# Mutating a helical minibinder against a putative restriction endonuclease domain

The target is a putative restriction endonuclease domain-containing protein from Bacteroidota: MMVAEKSPRKAKKPAKKVPDYLICEIMDGQPIYYKGYQEVLTEAKTLEEIMGSSSLQAYIITYLLQILFKHLDEKQYIIFTNEAGLHLDKRNNLAGDILVYDRTHFSIDAINENYFSTPPKLVIEVDISVDTAHLSSEGYVHTKTRKLLDFGVEKVIWITTPAKTIMVASPNEDWQIKDWNKDIEVLADVQFNIGQYLKAEGSKFA

The starting design is a 78-residue minibinder: GFRELLRRMLRQKFRVRAAANRSRDAALRREELRVGNDMVSAARVFAKSEDGDEQPVLDAMRRYEAVERRLRRVVRRQ

Backbone model:
Amino acid sequence: MMVAEKSPRKAKKPAKKVPDYLICEIMDGQPIYYKGYQEVLTEAKTLEEIMGSSSLQAYIITYLLQILFKHLDEKQYIIFTNEAGLHLDKRNNLAGDILVYDRTHFSIDAINENYFSTPPKLVIEVDISVDTAHLSSEGYVHTKTRKLLDFGVEKVIWITTPAKTIMVASPNEDWQIKDWNKDIEVLADVQFNIGQYLKAEGSKFA
Amino acid sequence: GFRELLRRMLRQKFRVRAAANRSRDAALRREELRVGNDMVSAARVFAKSEDGDEQPVLDAMRRYEAVERRLRRVVRRQ
Repeated sequence: MMVAEKSPRKAKKPAKKVPDYLICEIMDGQPIYYKGYQEVLTEAKTLEEIMGSSSLQAYIITYLLQILFKHLDEKQYIIFTNEAGLHLDKRNNLAGDILVYDRTHFSIDAINENYFSTPPKLVIEVDISVDTAHLSSEGYVHTKTRKLLDFGVEKVIWITTPAKTIMVASPNEDWQIKDWNKDIEVLADVQFNIGQYLKAEGSKFA
Repeated sequence: GFRELLRRMLRQKFRVRAAANRSRDAALRREELRVGNDMVSAARVFAKSEDGDEQPVLDAMRRYEAVERRLRRVVRRQ
């Protein structure tokens, strides 16, 4: 067994100021950078490399998108997979992997070249895409989820691939954590089951 | 298959978003969002079809690639 991955190439000293394009989110007025941003500053990696999903994340996201594209009524729901972000208020711009909007509460005028200004009905997250700095992973997930629900999101689904768990959060209810081999309801009786999908595909991560 | 097409689309989208993040050209950033959303919409139509043609998705991906090239040129000049 290999003891460790090959060490990264030696990198240049980081710049004094972190460029704005490395900001993924703003939470409570503080910039939160893409996971791996320091390797971009030292030119060990490109921004493209750190923004990309892991192969497992990509596999799960495409499964979820196929489920949503096929089964959610396009006359009632709009689906985005984007990085423009959600503008909650002047101190909070947050990202989401998959956003589902109810068309009856959506206006095209709510879209800005930099953000969405109205809450989606559903947000789905796969893993943590940011450097949480001083927050724990759990603290970040909890804080972001609460902010999304307070903004008006009706359901947040957070998939954590290392733990093989799914957190489902709704306003005014206890949040639930389930193994990912359970049927999980998205909206309108549409369900997904990550463990079952991965098992059917022969994945070792099932 | 369709899921492989989606994975290709998502990889393209992340790459183009990186260029958009670096661009100071607001009009081109708006175009990136519009063309990217059109691409996702085409994929959604294809996903619902039983005997559908993937060509509209491929065409949308080509239009999105053209936006990527414009973004990269702008970033290089900045």

The binder meets the site mainly through two helices. Helix 1 runs past the target's Q66, L65 and T62 toward E48, L47 and Y34. Helix 2 covers the target's F69, the loop around L72 and the strand carrying I79 and F80.

All structures and changes in binding described here are computed predictions, unconfirmed by measurement. Each step makes one binder mutation in the best design so far, the incumbent, and is compared with it.

## Step 1: R15A

R15, on helix 1, lies against the target's E48. With alanine there, the design is predicted to bind far worse and has no reliable docked position. Losing a long, positive side chain beside a carboxylate is the likely cost, so R15 stays.

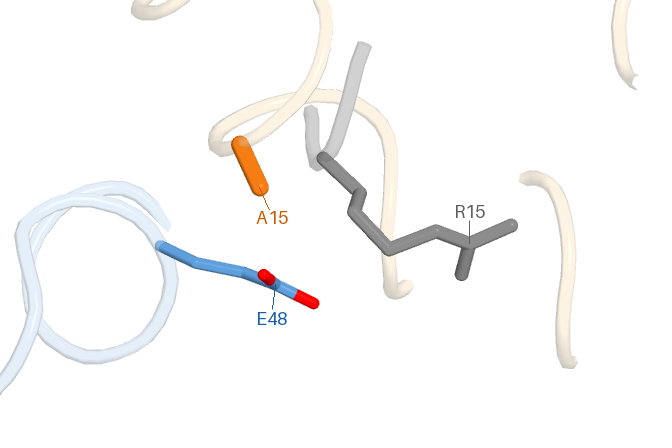
R15A overlaid on the earlier pose near target E48, with the old side chain gray, the new one orange and target residues blue. Here and below, any dashes link polar atoms that lie close in one sampled model; the text goes by what most predictions agree on, which may be fewer bonds.

## Step 2: K48R

On helix 2, K48 packs against target F69, K70 and E74 and hydrogen-bonds to the backbone of L72. Arginine ranks lower and is dropped. It bonds to the target backbone at F69, K70 and L72 but gives up the packing, apparently a poor trade.

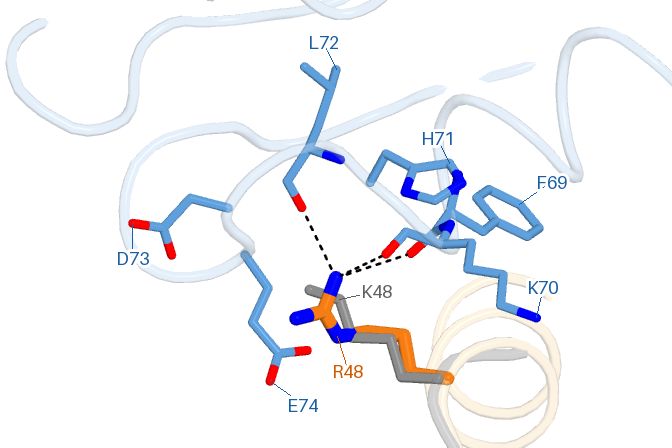
K48R beside the target stretch from F69 to E74.

## Step 3: A47P

A47 rests on the target's F69 from helix 2. The proline variant falls far behind in the prediction, with no dependable pose, and is discarded. Proline lacks the amide hydrogen a helix needs and probably distorts this contact surface.

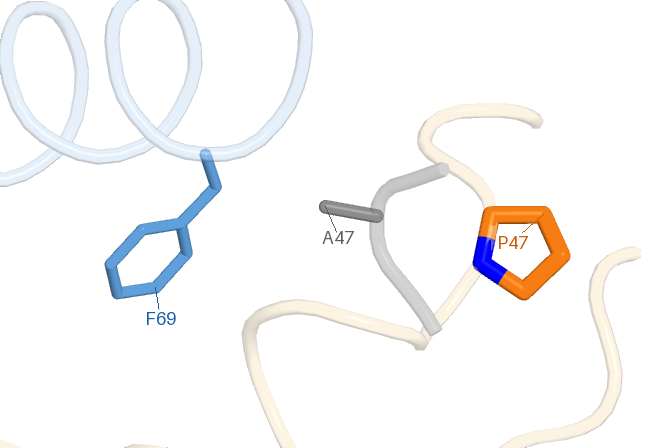
A47P overlaid on the earlier pose, with target F69.

## Step 4: R3P

R3, near the start of helix 1, hydrogen-bonds to target Q66, packs on Q66 and Y197, and forms a salt bridge with E201. Proline leaves the ranking about level, and the incumbent stands. Only the Q66 packing survives, suggesting that the other contacts add little. A helix also tolerates proline much better in its first turn.

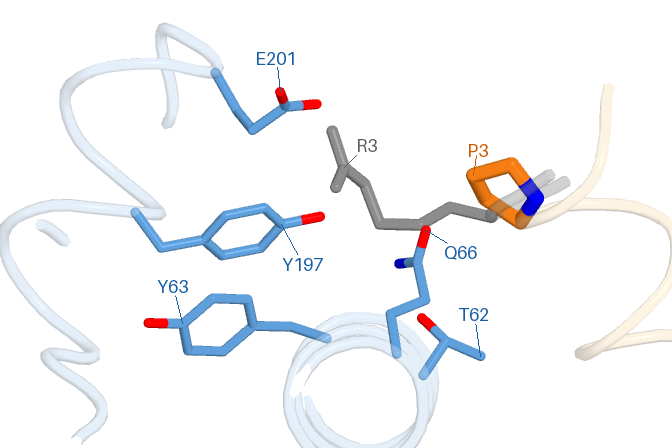
R3P with target T62, Y63, Q66, Y197 and E201.

## Step 5: A43Y

A43, on helix 2, just grazes the target's F69. Tyrosine underperforms in silico and is not kept. Its ring packs on F69, but binder A47 loses its own contact there, as though the added bulk displaces a neighbor.

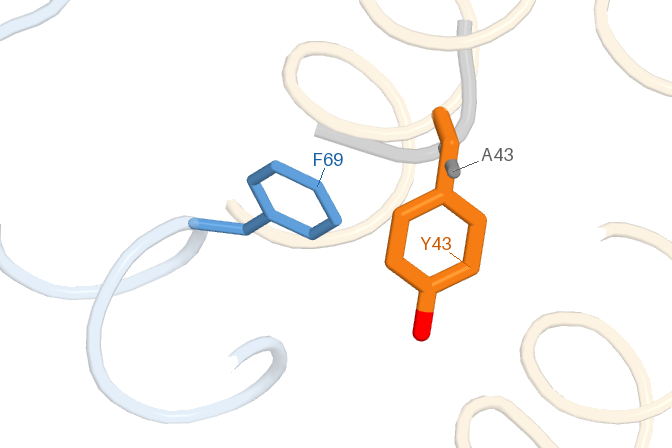
A43Y next to target F69.

## Step 6: V40S

V40 also packs on the target's F69 from helix 2. With serine, the modelled interaction gets much weaker and the docking becomes uncertain. A small hydroxyl side chain is presumably poor cover for an aromatic ring, and valine remains.

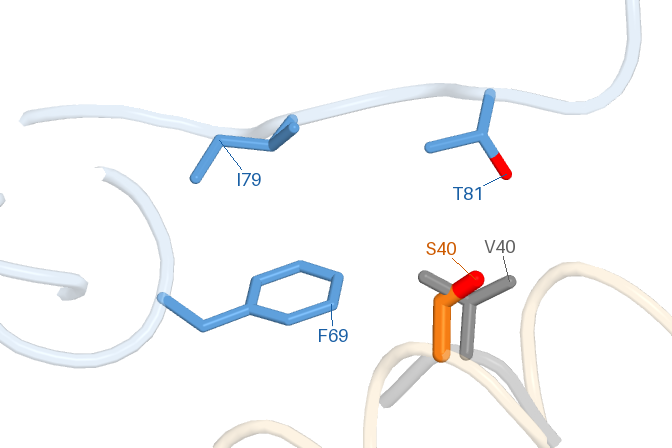
V40S with target F69, I79 and T81.

## Step 7: S41N

S41, on helix 2, has no consistent contact with the target. Asparagine comes out ahead in the prediction, giving a new incumbent. N41 only brushes target R103, while binder L33 gains packing on target I111 and F116. The benefit may come from a small resettling of the helix.

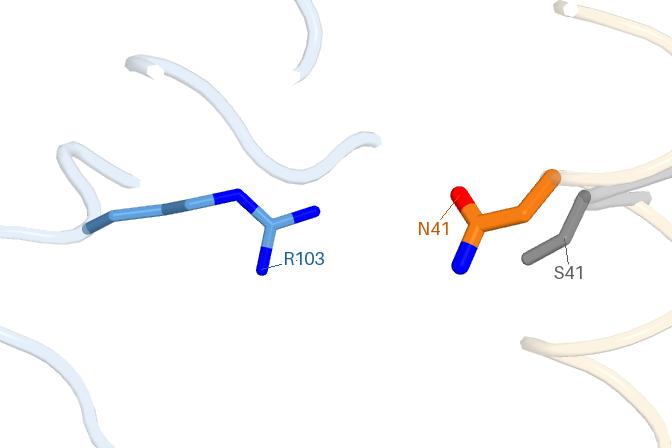
S41N near target R103.

## Step 8: N21R

The binder's N21, on helix 1, hydrogen-bonds to target Y34. Arginine ranks about the same, so the S41N design remains the incumbent. R21 keeps that bond, reaches the backbone of target Y21 and I23, and packs on Y34 and M51. Binder K13 and K48 gain backbone bonds too, but binder R30, L33 and N37 lose packing on target N112, F116 and F80, respectively. Gains and losses may cancel.

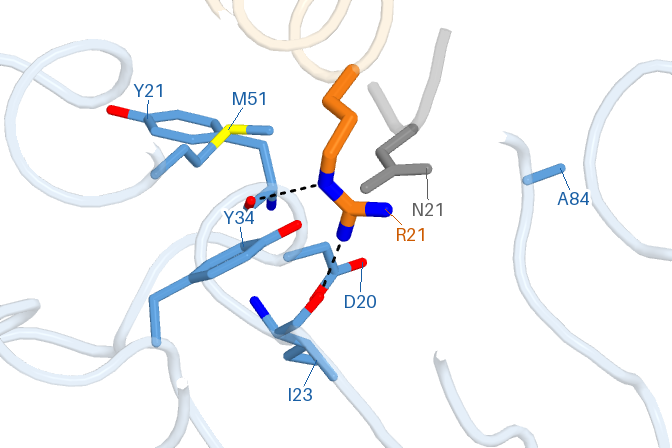
N21R among target D20, Y21, I23, Y34, M51 and A84.

## Step 9: R76A

R76 sits on helix 3, without steady target contact. The alanine variant is predicted to bind worse and is set aside. A76 makes no lasting contact either, yet binder L33, A43 and K48 lose contacts with target F116, F69 and L72, respectively. An effect through the binder's fold is possible, but local contacts offer no explanation.

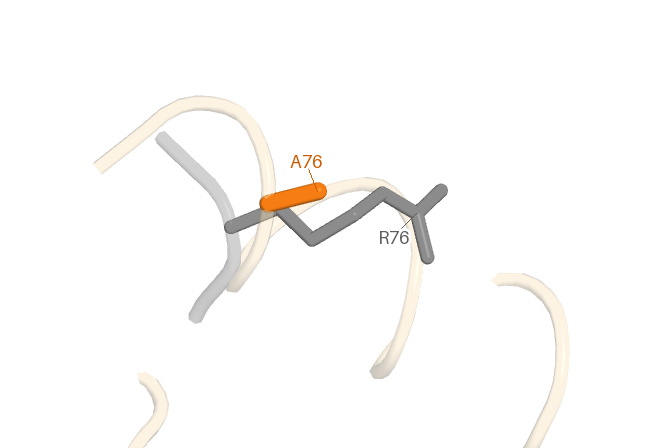
R76A, with no target residue close enough to draw.

## Step 10: A26S

A26, on helix 2, makes no regular contact with the target. Serine ranks lower, so alanine stays. S26 skims target E113 and binder R30 gains a salt bridge to it, while binder L33 leaves target F116. Serine's lower helix propensity may contribute; the contacts alone are inconclusive.

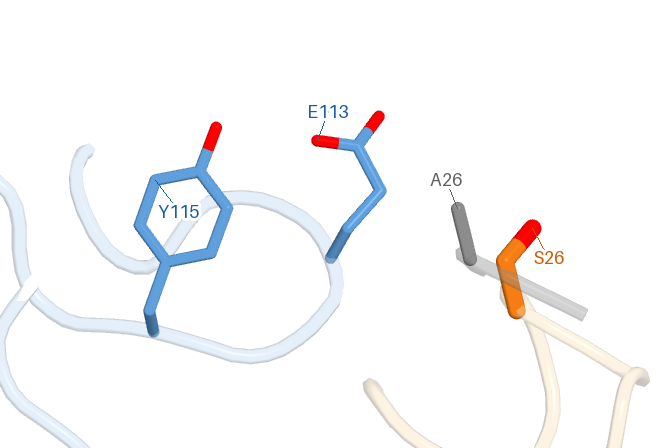
S26 of the A26S variant near target E113 and Y115.

## Step 11: R44H

R44, on helix 2, packs on target F69, E74 and I79 and bonds to the backbone of L72 and Y77, but lies near the like-charged R103. With histidine the modelled interaction gets stronger, and this design, carrying S41N and R44H, becomes the incumbent.

H44 bonds to the backbone of target F69 and L72 and packs on both, plus E74. Binder F2 now also reaches F69, and binder K48 shifts its backbone bond from target L72 to K70, although binder R30 and L33 lose some packing. A compact, mostly neutral ring plausibly fits this loop while easing repulsion from R103.

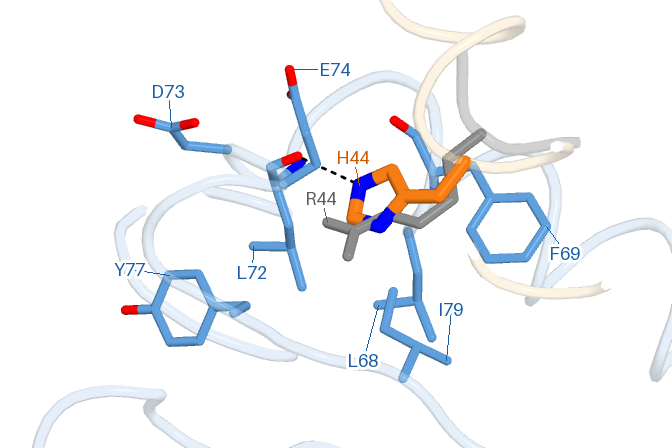
R44H among target L68, F69, L72, D73, E74, Y77 and I79.

## Step 12: N37K

N37, on helix 2, packs against the target's F80. Lysine underperforms badly in silico, yields no trustworthy pose and is rejected. A long, charged side chain may be hard to accommodate against this aromatic stretch of strand.

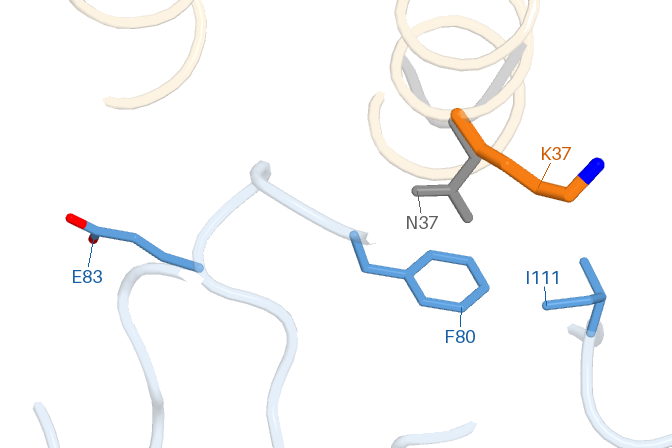
N37K with target F80, E83 and I111.

## Step 13: H44N

The binder's H44 holds target F69 and L72 through backbone bonds and packing, and also touches E74. Asparagine comes out behind in the prediction, so histidine is retained. N44 keeps only the F69 packing, and binder K48 trades its hold on target K70 for a backbone bond to F69. Neutrality alone seems insufficient: the ring's shape and hydrogen bonds probably matter too.

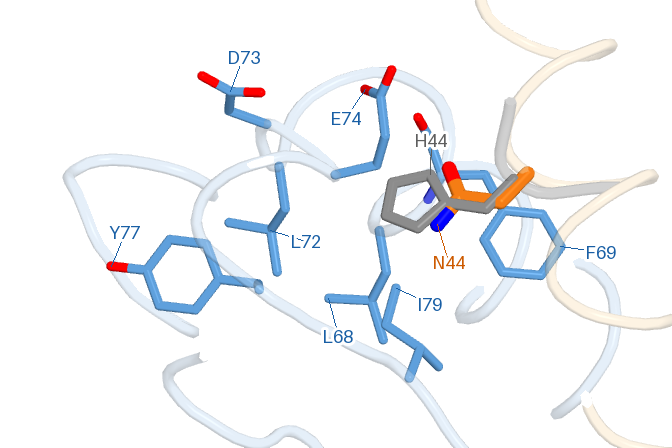
H44N beside target F69, L72, E74 and their neighbors.

## Step 14: A43K

In the incumbent, A43 packs on the target's F69. The lysine variant ranks far lower, cannot be placed with confidence and is abandoned. Taken with tyrosine, this suggests little room here, with a charge beside F69 perhaps adding to the penalty.

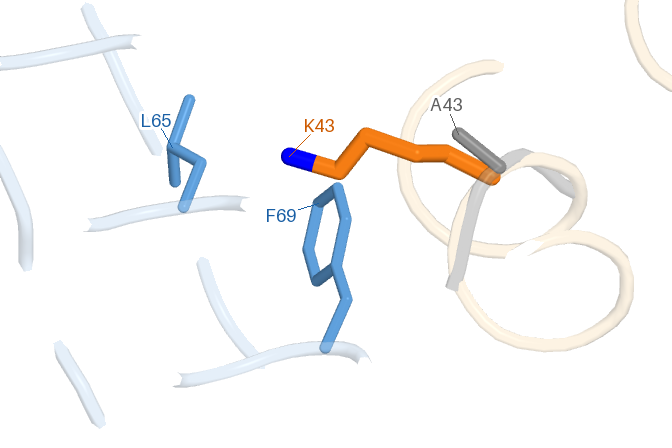
A43K overlaid on the earlier pose, with target L65 and F69.

## Step 15: V40I

V40 still sits against the target's F69. Isoleucine makes no real difference to the prediction, and the incumbent keeps valine. I40 touches both F69 and target T81, while binder R30 and N37 gain packing on target N112 and I111. Given the serine result, nonpolar cover seems to be the requirement, and valine supplies enough.

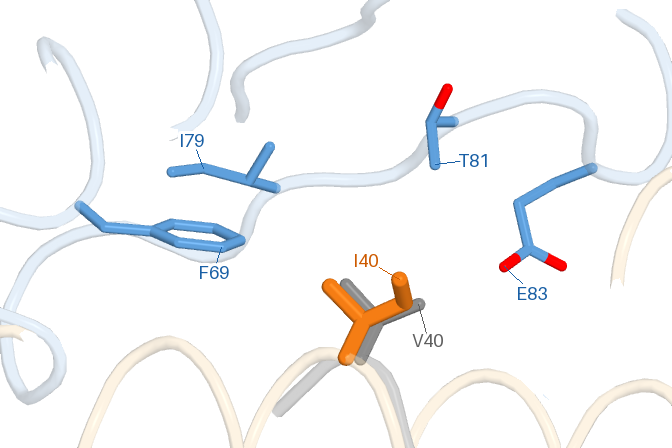
V40I with target F69, I79, T81 and E83.

## Step 16: N21R

The binder's N21, hydrogen-bonded to target Y34, is again changed to arginine, now with H44 present. This variant outperforms the incumbent in silico and replaces it. R21 makes the same contacts as in step 8, bonding to Y34 and the backbone of target Y21 and I23 while packing on Y34 and M51. This time no contacts are lost elsewhere, and binder R3 gains packing on target Q66, which may be why arginine's longer reach now pays off.

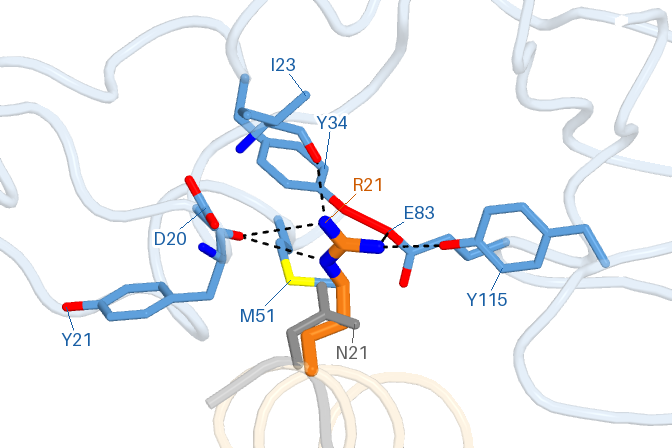
N21R among target D20, Y21, I23, Y34, M51, E83 and Y115.

## The final design

The best design carries N21R, S41N and R44H: GFRELLRRMLRQKFRVRAAARRSRDAALRREELRVGNDMVNAAHVFAKSEDGDEQPVLDAMRRYEAVERRLRRVVRRQ

It is predicted to bind far better than the starting design, with a confidently modelled interface in which N41 now hydrogen-bonds to target R103.

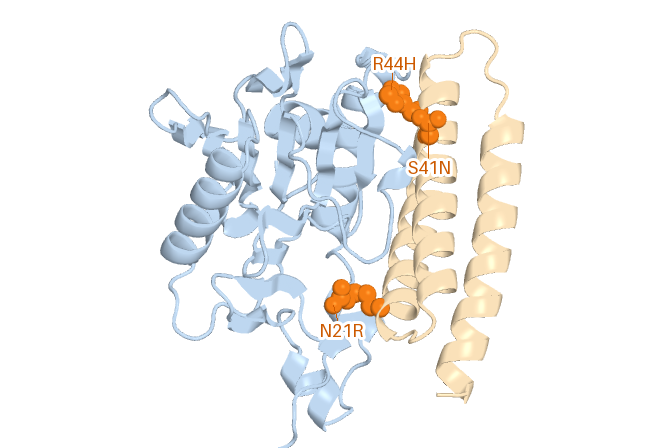
The final complex, with the target pale blue, the binder pale orange and the mutated side chains as orange spheres.

## What this target wants

The predictions favor close, nonpolar packing around the target's F69: valine or isoleucine at binder position 40, and alanine at 43 and 47. Along the adjoining target loop, they prefer histidine at binder 44, which both packs and bonds to backbone, and lysine over arginine at 48. Asparagine suits binder 37, against target F80, and 41, beside target R103.

On helix 1, the models favor arginine at 15, facing target E48, and at 21, reaching target Y34 and nearby backbone, though the latter helps only in the design with H44. The binder's F2, L6 and L10 supply further hydrophobic packing but are untested, while the salt bridge from R3 appears dispensable.

On these predictions, avoid proline in mid-helix, bulk at binder 43, lysine at 37 and serine at 40. Even residues with no steady target contact, such as the binder's A26 and R76, can be costly to change, and added contacts do not guarantee a better prediction.